# Substitutions in a minibinder against a Chromatiales DUF192 protein

The target is a DUF192 domain-containing protein from Chromatiales.

Target sequence: MTVGGERFVVELASTPTSRQRGLMGRSRLATGHGMLFLYPKEAPRTFWMRNVHFALDILYLDADWRIVDLVASAPPCLVLPCSEYPSARAARYVLELPAGSSDRLGLSPGHQLTPPPGLP

Starting binder, 66 residues: DEDEEEQRALKQEEIRNSRQMIRQRFARLVASGVPTEEALRDFLSWVRKALASLRRFLFTDDLDNG

Structure prediction before any mutation:
Amino acid sequence: MTVGGERFVVELASTPTSRQRGLMGRSRLATGHGMLFLYPKEAPRTFWMRNVHFALDILYLDADWRIVDLVASAPPCLVLPCSEYPSARAARYVLELPAGSSDRLGLSPGHQLTPPPGLP
Amino acid sequence: DEDEEEQRALKQEEIRNSRQMIRQRFARLVASGVPTEEALRDFLSWVRKALASLRRFLFTDDLDNG
């Protein structure tokens, strides 16, 4: 998918289990890669960084692919307790990028992303 | 089904990780003998928070992971 004029390769998290797992246990997330969380409906979302070994930018997106909230550089959490990051508004999608991606690309709440092609 | 089996395995792994973390932290707490009252209190407070997070992870769908 294209984000801020750059191409990203995203892994999909479309089931309850894949969303719960996220990037847990991974050693890295490469530049130009991300994870896109897909929900059946628009609703408030809460994320944490449990057993995620690297910092992430967390982008909460409404059904129109508009950024409604953003957590810049959420830190790794290897030892409980972990911070929780509730979305300020309902989200249909969540996009996770390497930390610093949103600052580099000039992304902020109110920006609309281009929907990735071929979503189920 | 396969999703339920994968979900069960994910939750079981988090239980094992939480158990190991609590064991290791307790071992460090008592490694030099009798801990201070403050150190014991801090450990117990940490355990309470860790178990609350584990409960939310195991029994709700409201907490997703980066």

The site includes a target helix bearing T17, Q20 and R21, a loop from T46 to V52, and another loop presenting V79, L80, P81 and E84. The binder meets these with two helices and a C-terminal tail. All structures and binding changes here are predictions, not measurements. Each mutant is made from, and compared with, the best design so far, which I call the incumbent.

## 1. F57H/T60Q

Binder F57, on helix 2, rests against target Q20 and W48 and hydrogen-bonds to Q20 through its backbone. T60, in the tail, only grazes that glutamine. For F57H/T60Q, predicted affinity is lower than the incumbent's.

The mutant has no reliable pose. A smaller, more polar ring may cover the tryptophan less well, but T60Q could also contribute.

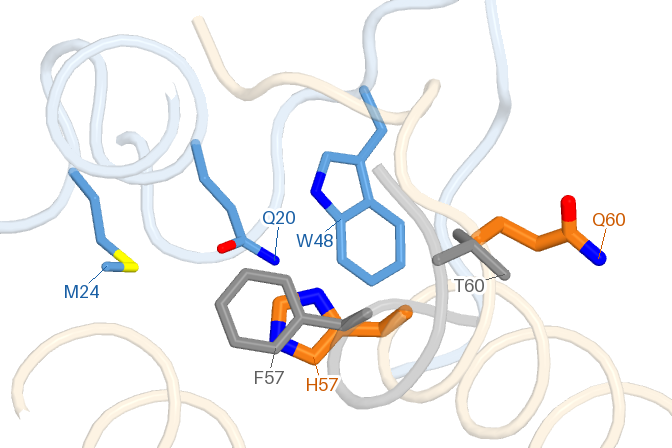
F57H/T60Q beside target Q20, M24 and W48, with old side chains gray, new ones orange and target residues blue. These views use one predicted model apiece and draw its polar contacts as dashes; the text counts only contacts that most of the models share.

## 2. F57H/L63Q

The same histidine substitution now accompanies one at binder L63, which lies against target T46, W48 and E84. The model estimates that F57H/L63Q diminishes binding.

Again the binder cannot be placed with confidence. Both substitutions make hydrophobic neighbors of target W48 more polar, a plausible cost, though neither is tested alone.

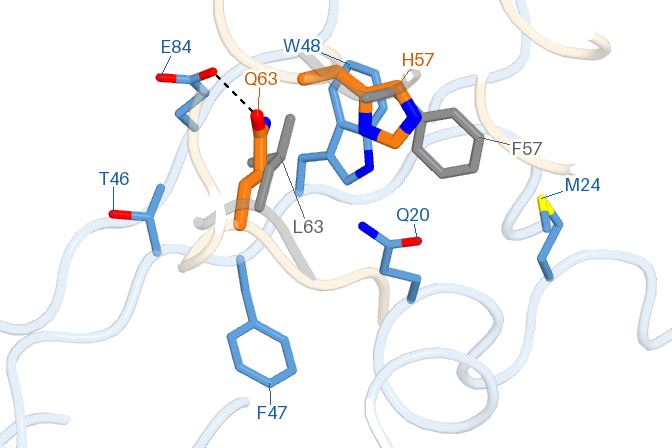
F57H/L63Q with target Q20, M24, T46, F47, W48 and E84.

## 3. L10Q

Binder L10, on helix 1, leans on target Q20 and R21. The sequence containing L10Q is predicted to bind about as tightly as the incumbent, which stays.

The glutamine only brushes target T17, Q20 and R21. Binder Q7 loses its packing on T17, and binder D3 now bonds to that threonine through its backbone. The leucine's packing appears dispensable here.

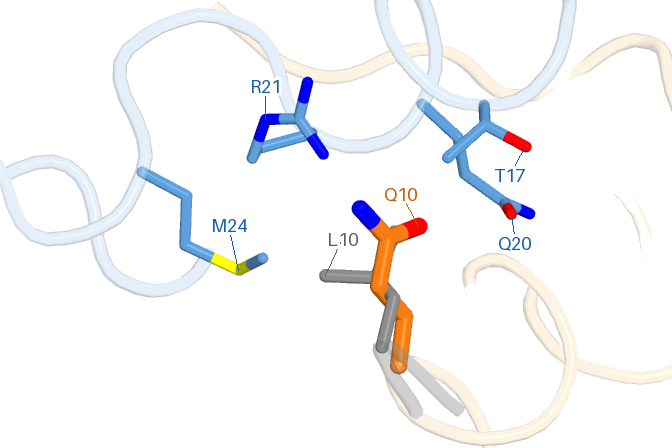
L10Q with target T17, Q20, R21 and M24.

## 4. E6R/D62P

Binder E6 touches target T17 and forms a salt bridge with R21, while binder D62 hardly reaches target T46. Introduced into this binder, E6R/D62P is expected to impair binding.

No dependable pose emerges. Arginine could repel target R21, and proline could restrict the tail's shape, but the two effects cannot be separated.

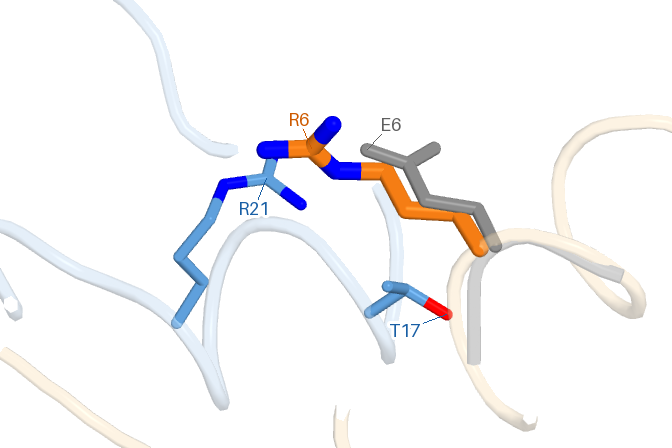
E6R near target T17 and R21, with the mutant laid onto the earlier design's pose.

## 5. Q7D/L10F

Binder Q7 sits against target T17, and binder L10 against target Q20 and R21. The Q7D/L10F mutant's modelled engagement remains steady, so neither substitution is kept.

The aspartate packs against target T17 and hydrogen-bonds to it, and the phenylalanine adds M24 to the leucine's partners. Binder D3 and E6 lose contacts with T17, however, so gains and losses may cancel.

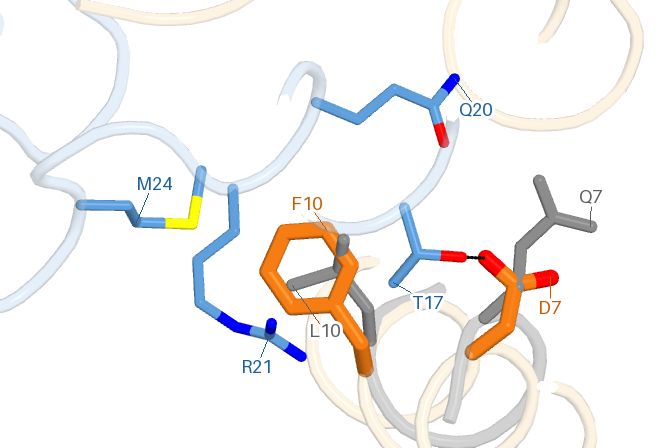
Q7D/L10F with target T17, Q20, R21 and M24.

## 6. Q7I/L10R/D62I

Binder Q7 and L10 face the target helix, and D62 lies at the edge of target T46. Carrying Q7I/L10R/D62I, the binder is predicted to underperform the incumbent.

Its placement is too uncertain to read contacts. Since position 10 tolerates glutamine and phenylalanine, a positive charge near target R21 is one suspect, though either isoleucine could matter.

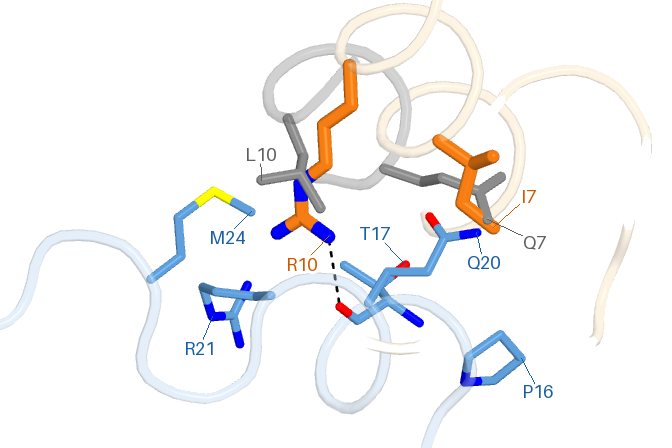
Q7I/L10R with target P16, T17, Q20, R21 and M24.

## 7. S53Q

Binder S53, on helix 2, touches target W48. Predicted affinity for S53Q is higher, and this mutant becomes the incumbent.

Glutamine keeps the W48 contact, packs against target P81 and C82, and hydrogen-bonds to the C82 backbone and to E84. The likely advantage is reach: the longer side chain spans two target loops and brings its amide to partners that serine misses.

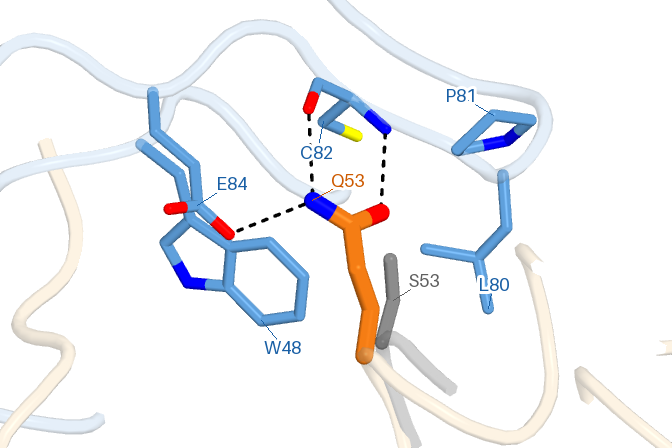
S53Q with target W48, L80, P81, C82 and E84.

## 8. K49D/D64G

Binder K49 rests on target P81. Binder D64 contacts target R19 and F47, hydrogen-bonds to Y39, and pairs backbone to backbone with T46 and W48. The model estimates that K49D/D64G leaves binding about the same, and the incumbent stands.

The new aspartate still touches target P81, while glycine retains only the backbone bonds. Binder G66 gains a backbone hydrogen bond to target E96, and binder N65 leaves target M24. Backbone pairing may matter more than the side chain at position 64.

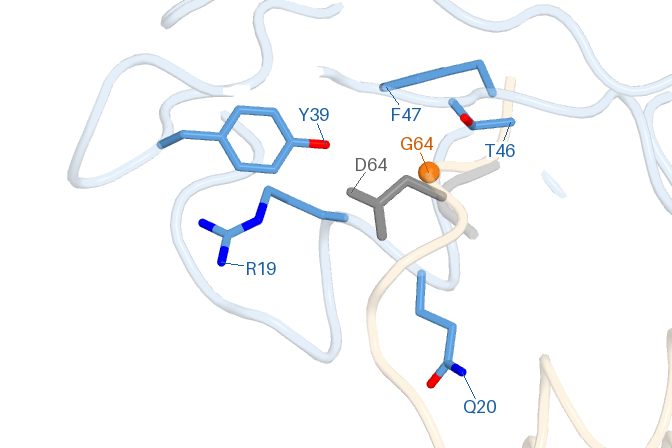
D64G with target R19, Q20, Y39, T46 and F47.

## 9. N17Y

Binder N17 makes only glancing contact with target R50. The sequence containing N17Y is computed to bind with similar tightness and is not carried forward.

Tyrosine lies against target R50 and hydrogen-bonds to the L78 backbone. These added contacts do not explain the flat result.

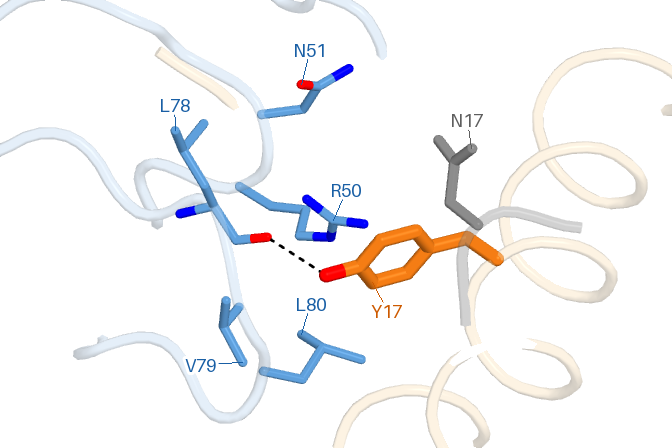
N17Y with target R50, N51, L78, V79 and L80.

## 10. Q7L/N17E/S18V

Binder Q7 contacts target T17, while binder N17 and S18 skim target R50 and L80, respectively. Introduced together, Q7L/N17E/S18V improves predicted binding, and all three enter the incumbent.

Leucine covers target T17 and Q20, glutamate forms a salt bridge with R50 and a hydrogen bond with N51, and valine still only skims L80. Binder E6 loses its packing on target T17, as do L10 and F57 on target Q20. The new charge pair and broader leucine contact are plausible contributors, but neither is isolated.

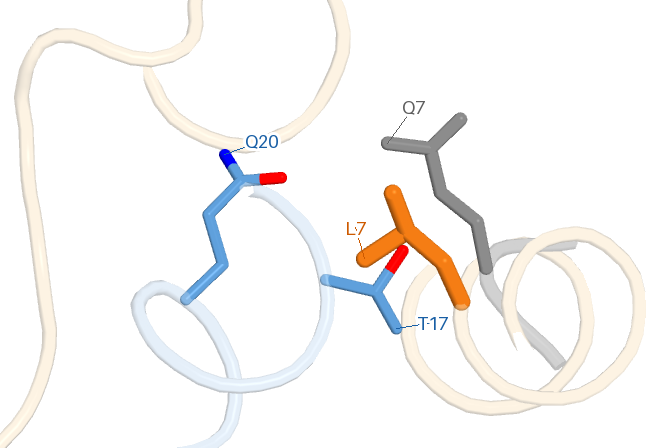
Q7L with target T17 and Q20.

## 11. L7K/E17M/R56P

Binder L7 touches target T17 and Q20, binder E17 bonds to target R50 and N51, and binder R56 pairs with target E84. The L7K/E17M/R56P mutant's engagement is predicted to fade.

Lysine touches only T17, methionine rests on N51, and proline has no lasting target contact. Binder E6 and L10 regain their lost packing, and G66 bonds to target E96. That apparently cannot offset losing two salt bridges, and proline may also distort helix 2.

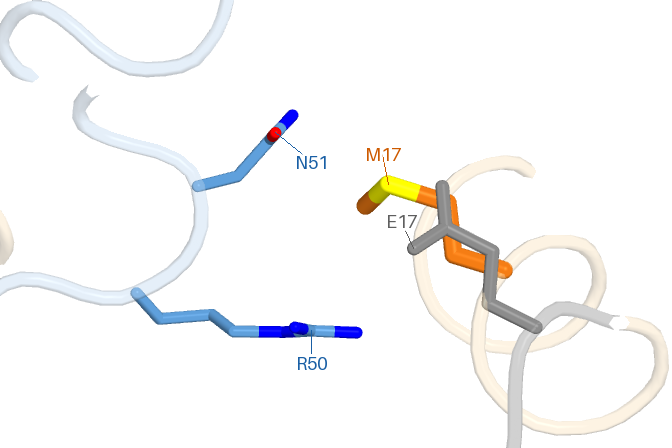
E17M with target R50 and N51.

## 12. R16E

Binder R16, on helix 1, has no persistent target contact. With R16E, the binder roughly matches the incumbent in predicted binding, so arginine stays.

Glutamate finds no partner either, which probably explains why the charge reversal is tolerated.

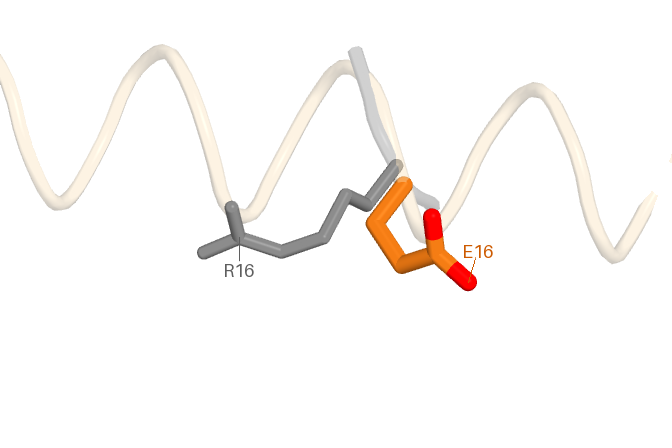
R16E, with no target residue close enough to draw.

## 13. E4R/I15A

Binder E4 just reaches target T17, and binder I15 makes no regular target contact. For E4R/I15A, computed affinity is higher, making this the incumbent.

Neither new side chain holds a target contact. Binder D3 gains hydrogen bonds to target T15 and T17, and binder E6 regains packing on T17 but loses its salt bridge to R21. Binder T60 loses a backbone bond to target Q20, and binder N65 its packing on target M24. Helix 1 may settle differently, but the contacts offer no clear explanation.

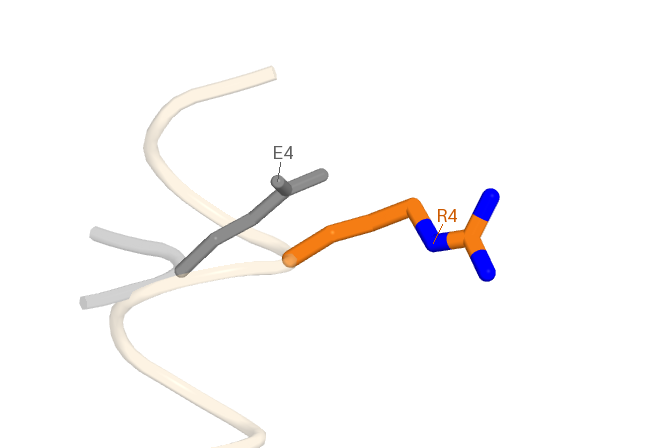
E4R, with no target residue near enough to show.

## 14. L10G/Q53M/D64V

Binder L10 now lies against target Q20, R21 and M24. Binder Q53 bridges target W48 and the loop around C82, while binder D64 contacts target R19, Y39 and T46 through W48. The model estimates that L10G/Q53M/D64V greatly diminishes binding.

There is no trustworthy pose. Glycine may destabilize helix 1, methionine cannot reproduce glutamine's hydrogen bonds, and branched valine may hinder backbone pairing that aspartate and glycine both allow. Their shares of the loss are unknown.

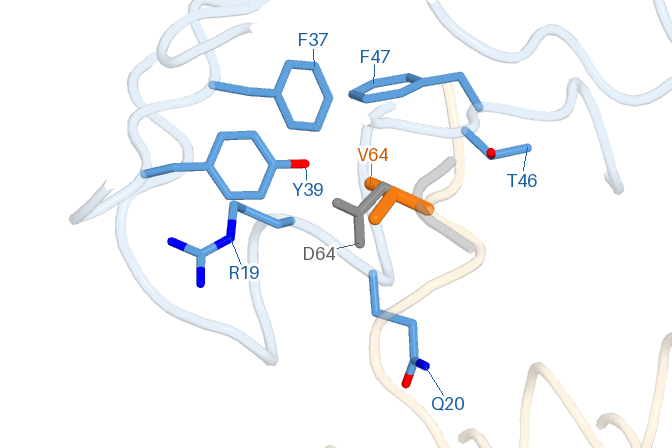
D64V with target R19, Q20, F37, Y39, T46 and F47.

## 15. M21L/A50V/D62N

Binder M21 rests on target V79, binder A50 rests on target L80, and binder D62 grazes target T46. The sequence containing M21L/A50V/D62N is predicted to bind more loosely.

Leucine loses V79 and only brushes L80, while valine and asparagine keep their predecessors' contacts. Methionine's reach may be what is missing, although crowding at position 50 or lost charge at 62 could contribute.

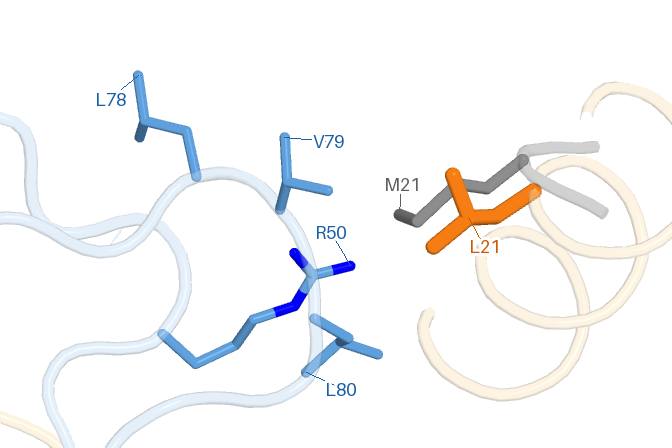
M21L with target R50, L78, V79 and L80.

## 16. R25K

Binder R25 sits at the fringe of target V79. Introduced into this binder, R25K has essentially no effect on predicted binding and is not retained.

Lysine makes the same marginal contact, as seems reasonable for a peripheral substitution that preserves charge.

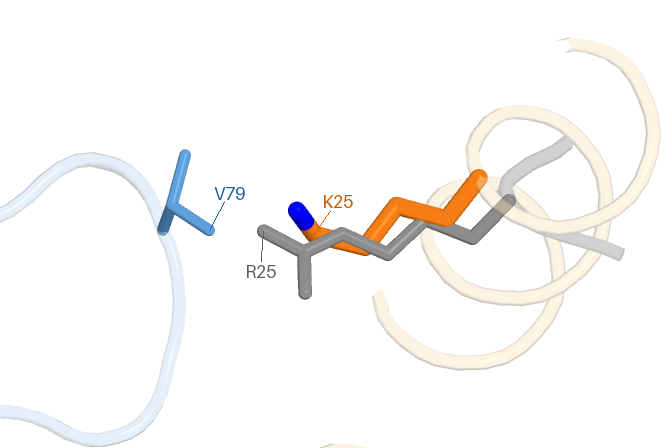
R25K with target V79.

## The final design and what the target wants

The best design is mutant 13, which carries E4R/Q7L/I15A/N17E/S18V/S53Q relative to the start. It is predicted to bind far better than the starting binder, with a confidently modelled interface.

Final sequence: DEDREELRALKQEEAREVRQMIRQRFARLVASGVPTEEALRDFLSWVRKALAQLRRFLFTDDLDNG

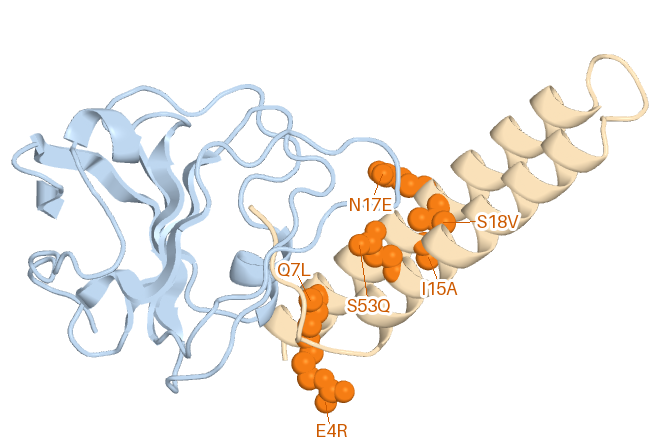
The final complex, with the target pale blue, the binder pale orange and side chains that differ from the start as orange spheres.

The predictions most clearly favor glutamine at binder position 53, long and polar enough to link target W48 with C82 and E84. They also favor a helix 1 combining L7 against the target helix, acidic E17 beside E14 at target R50, and V18 against target L80. Those substitutions arrive as a group, as does E4R/I15A, whose benefit seems indirect.

The favored design keeps hydrophobic F57 and L63 around target W48, M21 and A50 against target V79 and L80, and basic R56 opposite target E84. Binder residues 64 to 66 pair with the target backbone, an arrangement that accommodates aspartate or glycine at 64.

On the less certain evidence of combined substitutions, the predictions disfavor polar replacements at binder 57 and 63, arginine facing target R21, proline at 56, and replacing the side chains that reach target V79 or C82. Every mutant replacing binder D62 also fares worse, despite its slight contact. Overall, they favor preserving the hydrophobic cover and tail pairing while giving polar side chains the length and charge to meet nearby partners.